Mutational analysis of a nanobody designed against prophage Lp2 protein 24

The nanobody covered a largely helical surface of prophage Lp2 protein 24 from Peptoniphilus, where a tryptophan lay among charged side chains, and extended onto a nearby loop.

The target sequence was: MIHKIVIKNRLPGMNEVINKNRVNKFAGARLKKETTEMIAWNIKAQMNGKIKNQIDITFKWHCKDKRRDKDNIMSAQKFIFDGLQMAGIIKNDGWNEVRNISHEFLMSGTEMVEIYMQEV

The starting nanobody was: QVQLQESGGGLVQAGGSLRLTCALSERIESFYYLGWFRQPPGKEREFVASLRTSDGSTHYTDSVKGRFTISRDNAENTLYLQMNSLKTEDTAVYYCAARKRSGNSGTFGEEYWGQGTQVTVSS

Folding the sequences together gives this model.
């Protein structure tokens, strides 16, 4: 079974968290918490229940420009895994729950991420 | 029993404005977050905007930034969504939502939803 979630926002990566910490020692933690909570609420609005089987997960990152390096863009996956856990979709993101992780990047007119979870 | 009731939806031409109102049955301060979601025809419900009650900080889905404003009136126990420069893709049922703080760190607290109000934007 395949599940799809769409987050229609530009998500911060780890560089943005690091920069927030330079401004204020609590600002990076706040950004991480707020981002995770927004993602979890988005997930709760789009799907119900939990996934009990192991998954392969694909992140399709839509980018407006090439200003951010791909490793920074994809680093936002940590907030998505935390959001999936907070929303109760997966128990955690360990070896038993997640098999393969794939990242795809495409230029489109929008900043967003499509998340595909295929039960194994 | 927490109750949320939306109003203010309707038919409007593209470029127009609408103001949605959500009446809450409890004090706004008893909630951790307030928010607006929408469900376009034939699509999944999606996040629009949220407001954290402790400090008033806001967050918006990217497609509405600069056009929509979430706000509140604590005295009236009311949440608002001001929608300006409306586009046909804003056509949806709009839902008011509220969330209480979880007692356990890392878990999602109880959430409450309104019945929805239809917004139709014609070209």
């Amino acid at each position: 079974m395949i599940h799809k979630i769409v987050i229609k926002n530009r998500l911060p990566g780890m560089n943005e968290v690091i920069n927030k910490n330079r401004v204020n020692k609590f600002a990076g933690a706040r950004l991480k918490k707020e981002t995770t909570e927004m993602i979890a609420w988005n997930i709760k609005a789009q799907m119900n229940g939990k996934i009990k089987n192991q998954i392969d997960i694909t992140f399709k990152w839509h980018c407006k420009d090439k200003r951010r390096d791909k490793d920074n863009i994809m680093s936002a996956q940590k907030f998505i895994f935390d959001g999936l856990q907070m929303a109760g979709i997966i128990k955690n993101d360990g070896w038993n729950e997640v098999r393969n992780i794939s990242h795809e990047f495409l230029m489109s007119g929008t900043e967003m991420v499509e998340i595909y979870m295929q039960e194994v | 029993q927490v109750q949320l009731q939306e109003s203010g939806g309707g038919l409007v031409q593209a470029g127009g404005s609408l103001r949605l109102t959500c009446a809450l049955s409890e004090r706004i301060e008893s909630f951790y977050y307030l928010g607006w979601f929408r469900q376009p025809p034939g699509k999944e419900r999606e996040f629009v905007a949220s407001l954290r009650t402790s400090d008033g900080s806001t967050h918006y889905t990217d497609s509405v930034k600069g056009r929509f404003t979430i706000s509140r009136d604590n005295a009236e126990n009311t949440l608002y969504l001001q929608m300006n420069s409306l586009k046909t893709e804003d056509t949806a049922v709009y839902y008011c939502a509220a969330r209480k703080r979880s007692g356990n760190s890392g878990t999602f607290g109880e959430e409450y939803w309104g019945q929805g109000t239809q917004v139709t934007v014609s070209s």

Every structure was computed, and every binding outcome was inferred from those models without measurement. Each trial mutated the nanobody and was compared with the best design so far, termed the reference. Numbering was sequential along each chain and followed no antibody scheme.

The first trial changed tyrosine 32 to arginine in CDR1, where the tyrosine lay against target Glu37 and hydrogen-bonded to it. Predicted affinity fell. Arg32 formed a salt bridge with Glu37 but approached target Lys33, so repulsion and lost ring packing may have outweighed the new pairing.

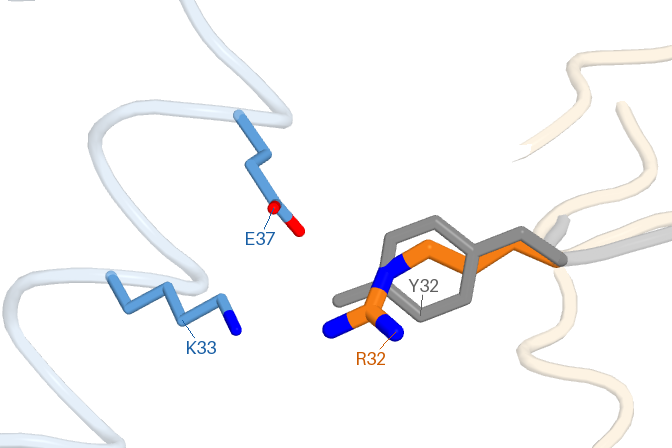
Tyrosine 32 to arginine beside target Lys33 and Glu37, with the old side chain gray, the new one orange and target residues blue. Throughout, dashed lines are the polar contacts of just the one model drawn; the description keeps to bonds found in a majority of the models.

The second trial changed glutamate 111 to aspartate in CDR3. The glutamate had rested on target Lys44 and formed a salt bridge with it. The modelled interface improved, and this design became the reference. Asp111 kept the bridge and added a hydrogen bond to target Trp41, suggesting that the shorter side chain placed its carboxylate within reach of both.

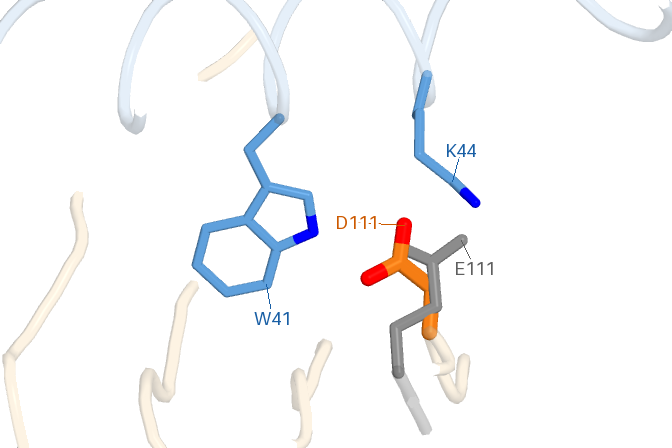
Glutamate 111 to aspartate, with target Trp41 and Lys44.

Mutating phenylalanine 108 to threonine replaced a CDR3 residue that packed against target Ala40, Trp41, Lys44 and Met86 and shared a backbone hydrogen bond with Met86. This was predicted to impair binding. Thr108 hydrogen-bonded to Lys44 but packed only against Met86, and was probably too small to cover the nonpolar patch.

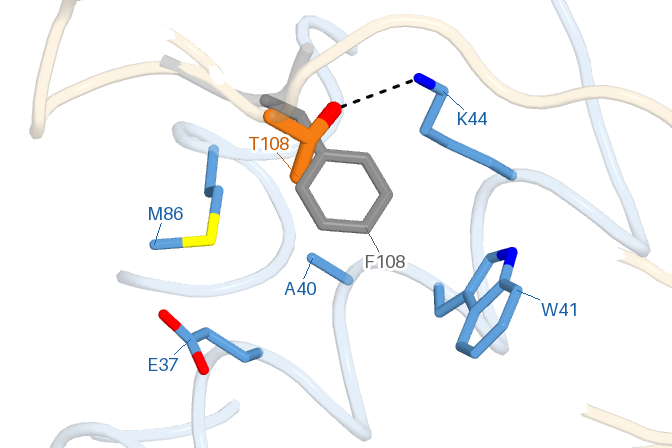
Phenylalanine 108 to threonine, with target Ala40, Trp41, Lys44 and Met86.

Next came glycine 109 to valine, at a CDR3 position that only grazed target Lys44. Predicted affinity fell sharply. Val109 made no lasting contact, while neighbouring Phe108 lost its packing on target Lys44 and its backbone bond to Met86. A branched residue may have prevented a loop conformation that glycine allowed.

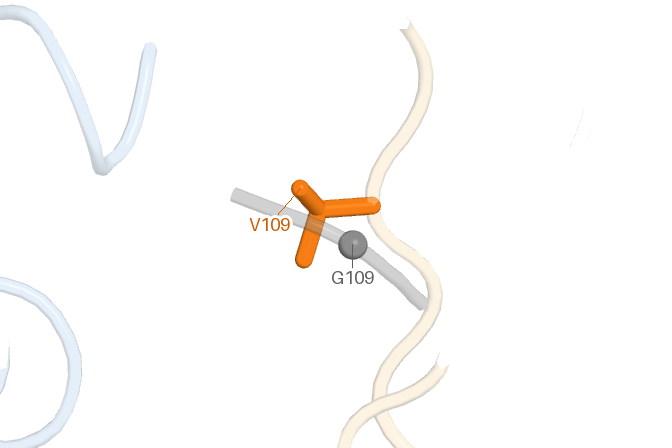
Glycine 109 to valine, with no target residue near enough to draw.

The fifth trial combined alanine 98 to tryptophan with arginine 101 to glutamine in CDR3. The alanine had brushed target Trp41, and the arginine had no consistent partner. The pair was inferior by the score. Neither replacement added contacts, and the nanobody lost both the Phe108 backbone bond and the Asp111 salt bridge. Added bulk perhaps displaced the loop, although the two mutations were not separated.

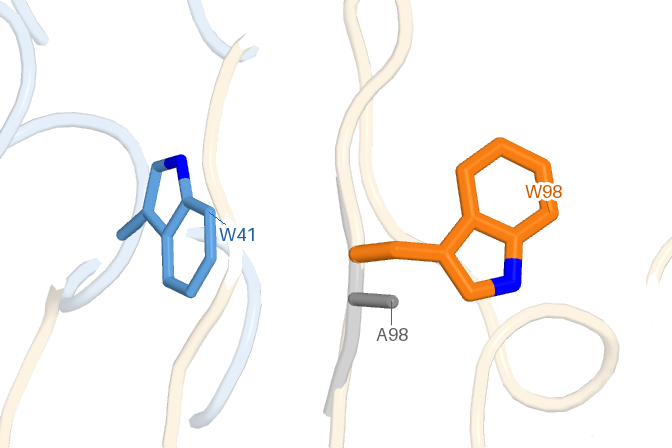
Alanine 98 to tryptophan, with target Trp41.

Leucine 34 to serine in CDR1 was paired with histidine 59 to aspartate in CDR2. The leucine had marginal contact with target Trp41, and the histidine had no persistent contact in the reference. The modelled interface deteriorated severely. The nanobody could not be placed reliably, leaving no contacts to interpret. Weakened packing within its fold and an added acid near target Glu34 were both possible causes.

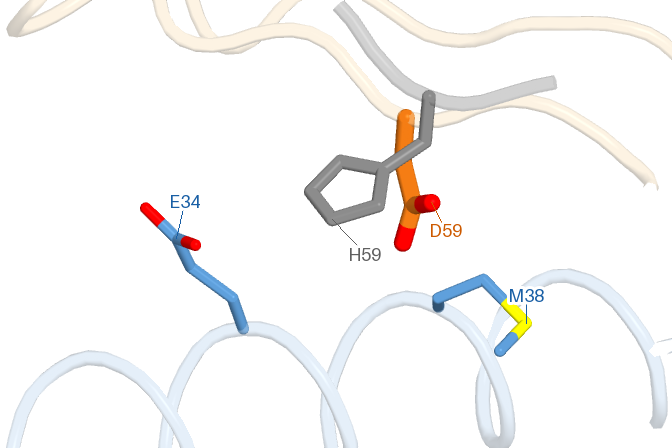
Histidine 59 to aspartate, with target Glu34 and Met38.

The seventh trial changed serine 50 to asparagine in CDR2 and phenylalanine 108 to valine. Both original residues lay against target Trp41, with the phenylalanine also covering Ala40, Lys44 and Met86. Predicted affinity fell steeply. Asn50 still met Trp41, whereas Val108 retained only Met86. As with threonine, losing the ring was probably costly, though the asparagine may have contributed.

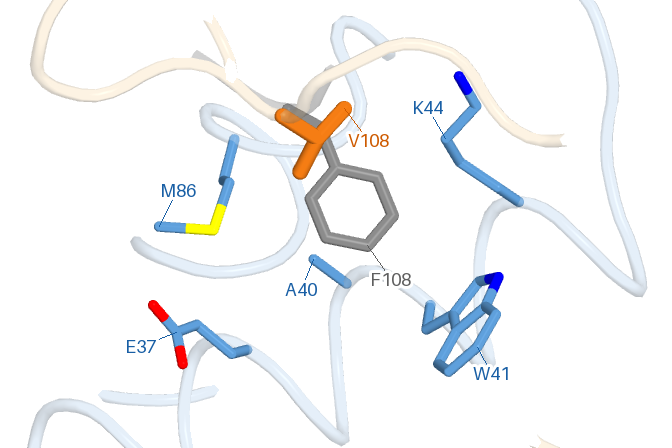
Phenylalanine 108 to valine, with target Ala40, Trp41, Lys44 and Met86.

Alanine 98 to leucine was then tried with aspartate 111 to serine. The alanine had skimmed target Trp41, while the aspartate bonded to both Trp41 and Lys44. The combination was predicted to impair binding. Both new residues only brushed Trp41, making the loss of the aspartate's polar bonds a plausible explanation.

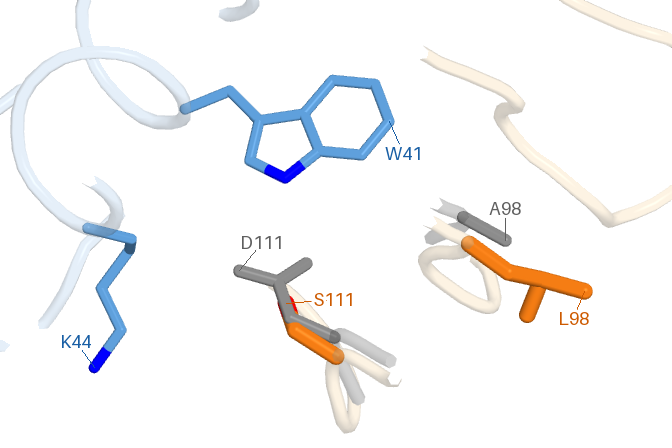
Aspartate 111 to serine and alanine 98 to leucine, with target Trp41 and Lys44.

The ninth trial changed arginine 99 to methionine and glycine 106 to asparagine in CDR3. The arginine had formed a salt bridge with target Glu37 and rested on Trp41, and the glycine had lightly touched Met86. Predicted affinity rose, and both mutations were carried forward. Met99 packed against target Trp41 and Lys44, nanobody Phe108 gained contact with Glu37, and Asn106 remained peripheral. A flexible nonpolar chain may have suited this surface better than a charge, but its effect was not isolated.

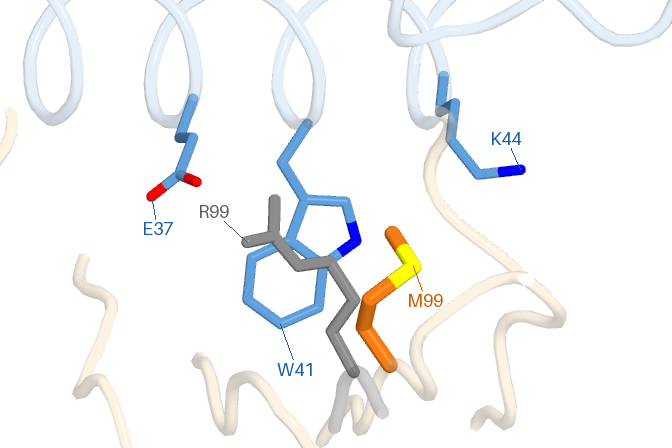
Arginine 99 to methionine, with target Glu37, Trp41 and Lys44.

Asparagine 104 to arginine altered a CDR3 position with no regular target contact. Predicted affinity was essentially unchanged, and the reference was retained. Although nanobody Tyr32 gained a hydrogen bond to target Lys33, the arginine itself found no partner, consistent with a position outside the interface.

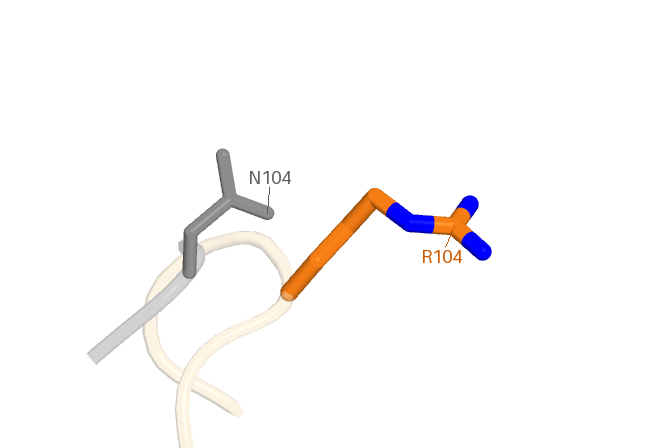
Asparagine 104 to arginine, with the old binder superimposed on the new pose and no target residue near enough to draw.

The eleventh trial joined tyrosine 33 to tryptophan in CDR1 with arginine 52 to proline in CDR2. The tyrosine had hydrogen-bonded to target Glu37 and packed against it and Trp41. The arginine had formed salt bridges with target Glu34 and Glu37 while lying near Arg30. The design was far inferior by the score. Trp33 preserved the packing without the hydrogen bond, Pro52 lost both bridges, and nanobody Tyr32 disengaged from Glu37. Stripping these acids of their partners probably mattered, and proline may also have distorted CDR2.

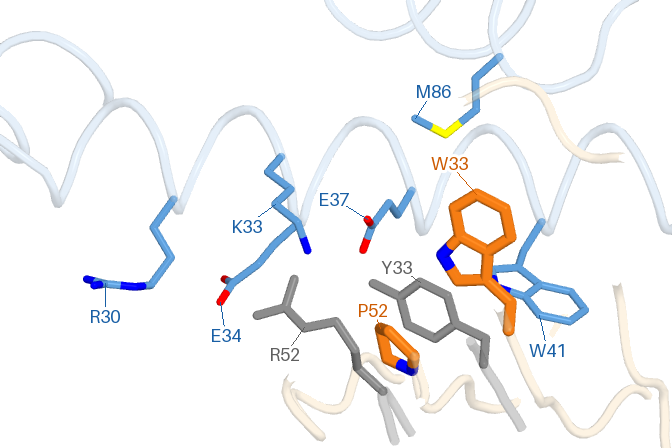
Tyrosine 33 to tryptophan and arginine 52 to proline, with target residues including Glu34, Glu37 and Trp41.

Tyrosine 33 to aspartate, together with leucine 34 to alanine, replaced the same ring on target Glu37 and Trp41 and a leucine at the fringe of Trp41. The modelled interface deteriorated. Asp33 hydrogen-bonded to Trp41 but sat close to the like-charged Glu37. Ala34 made no stable contact, and nanobody Arg52 lost its bridge to target Glu34. Repulsion was a likely contributor, possibly alongside loss of the leucine's bulk.

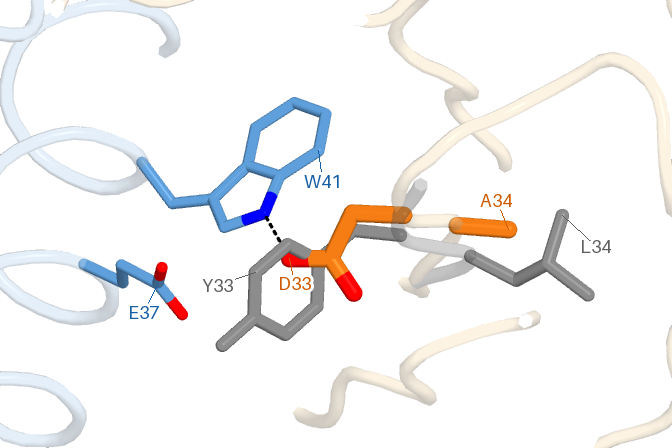
Tyrosine 33 to aspartate and leucine 34 to alanine, with target Glu37 and Trp41.

The thirteenth trial changed threonine 107 to valine, where CDR3 made glancing contact with target Met86. The mutation was predicted to improve binding and entered the reference. Val107 only skirted target Gln85, Met86 and Gly88, so the contacts did not clearly explain the gain.

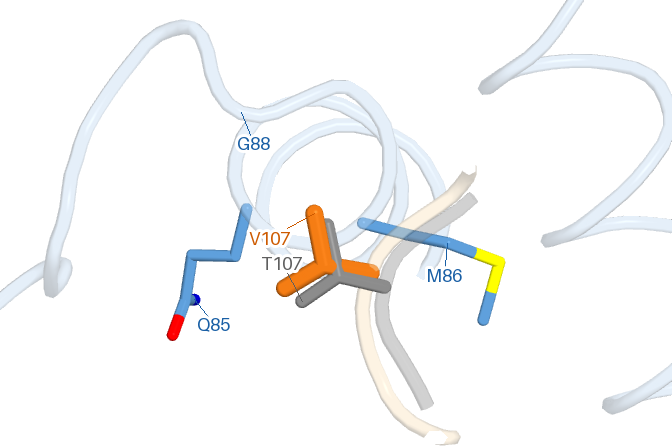
Threonine 107 to valine, with target Gln85, Met86 and Gly88.

Glycine 109 to threonine was next combined with aspartate 111 to glutamate. In this reference the glycine backbone hydrogen-bonded to target Lys44, and the aspartate engaged both Lys44 and Trp41. Predicted affinity fell. Glu111 kept the salt bridge, but both hydrogen bonds disappeared and nanobody Phe108 lost its packing on those two residues. Earlier comparisons at each position suggested that either mutation could have contributed.

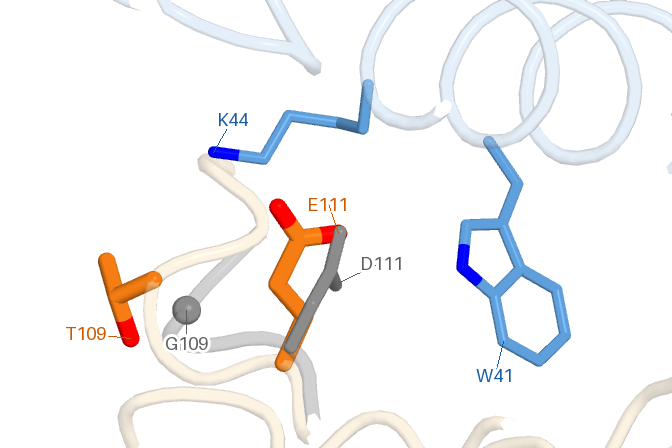
Aspartate 111 to glutamate and glycine 109 to threonine, with target Trp41 and Lys44.

The fifteenth trial changed arginine 52 to tyrosine and alanine 98 to leucine. The arginine had paired with target Glu34 and Glu37 close to Lys33, and the alanine had scarcely reached Trp41. The modelled interface deteriorated markedly. Tyr52 lay against Lys33, Leu98 had no lasting contact, and nanobody Tyr32 again lost Glu37. Like the proline variant, this pointed to a need for positive charge at position 52, although both trials included another mutation.

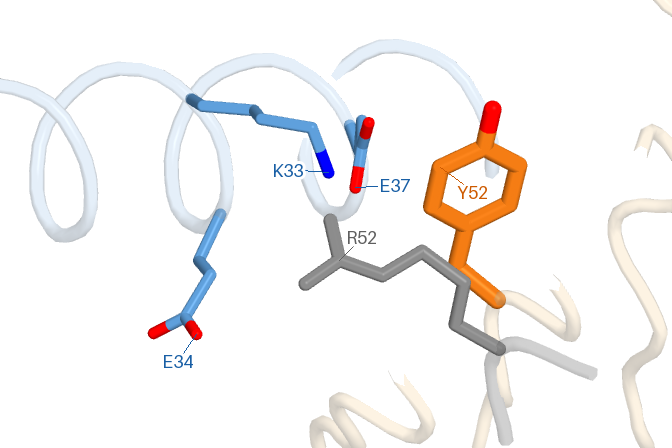
Arginine 52 to tyrosine, with target Lys33, Glu34 and Glu37.

The sixteenth trial paired tyrosine 33 to glycine with glutamate 110 to lysine in CDR3. The tyrosine had engaged target Glu37 and Trp41, whereas the glutamate only grazed Lys44. Predicted affinity rose, and both mutations were kept. Gly33 hardly reached Trp41 and Lys110 had no steady partner. Elsewhere some contacts were lost, but nanobody Tyr32 gained packing on target Met86, and the framework residues Phe47 and Arg45 gained packing on target Trp41 and a hydrogen bond to the Ala45 backbone, respectively. Removing the ring may have let the surfaces settle differently, though the charge reversal could also have been responsible.

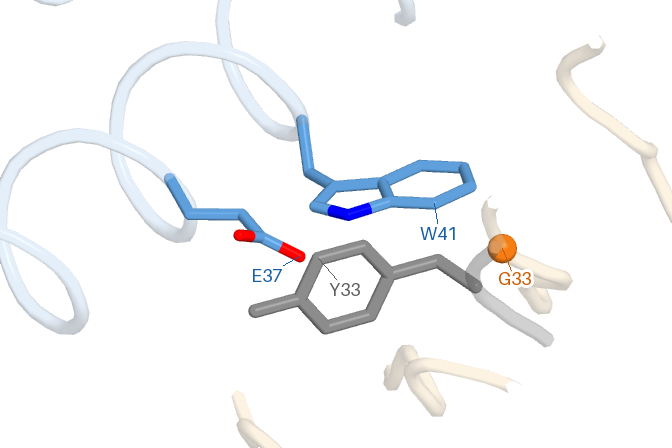
Tyrosine 33 to glycine, with target Glu37 and Trp41.

This design was the best overall, with a confidently predicted interface, and was far superior to the start by the score. It carried Gly33, Met99, Asn106, Val107, Lys110 and Asp111.

Its sequence was: QVQLQESGGGLVQAGGSLRLTCALSERIESFYGLGWFRQPPGKEREFVASLRTSDGSTHYTDSVKGRFTISRDNAENTLYLQMNSLKTEDTAVYYCAAMKRSGNSNVFGKDYWGQGTQVTVSS

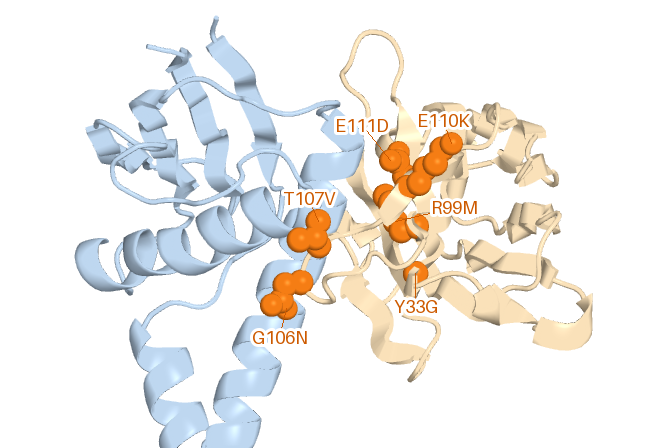
The final complex, with the target pale blue, the binder pale orange and side chains that differ from the start as orange spheres.

Taken together, the predictions favored nonpolar coverage of the target surface around Trp41 and Met86, flanked by complementary charges. In the nanobody, this meant an aromatic ring at 108, a short acid at 111 for target Lys44, and probably methionine at 99. Target Glu37 was best served by tyrosine at 32 and, apparently, arginine at 52, which also paired with target Glu34. Framework Phe37 and Phe47 added packing on Trp41, while nanobody residues 60 to 62 bonded to the target loop from Lys8 to Arg10, although these positions were never varied. The predictions also favored glycine at 109 and valine at 107, and did not require a ring at 33. They disfavored small replacements at 108, branched residues at 109 and arginine at 32 and, on the weaker evidence of paired mutations, bulk at 98, an acid at 33 and smaller residues at 34.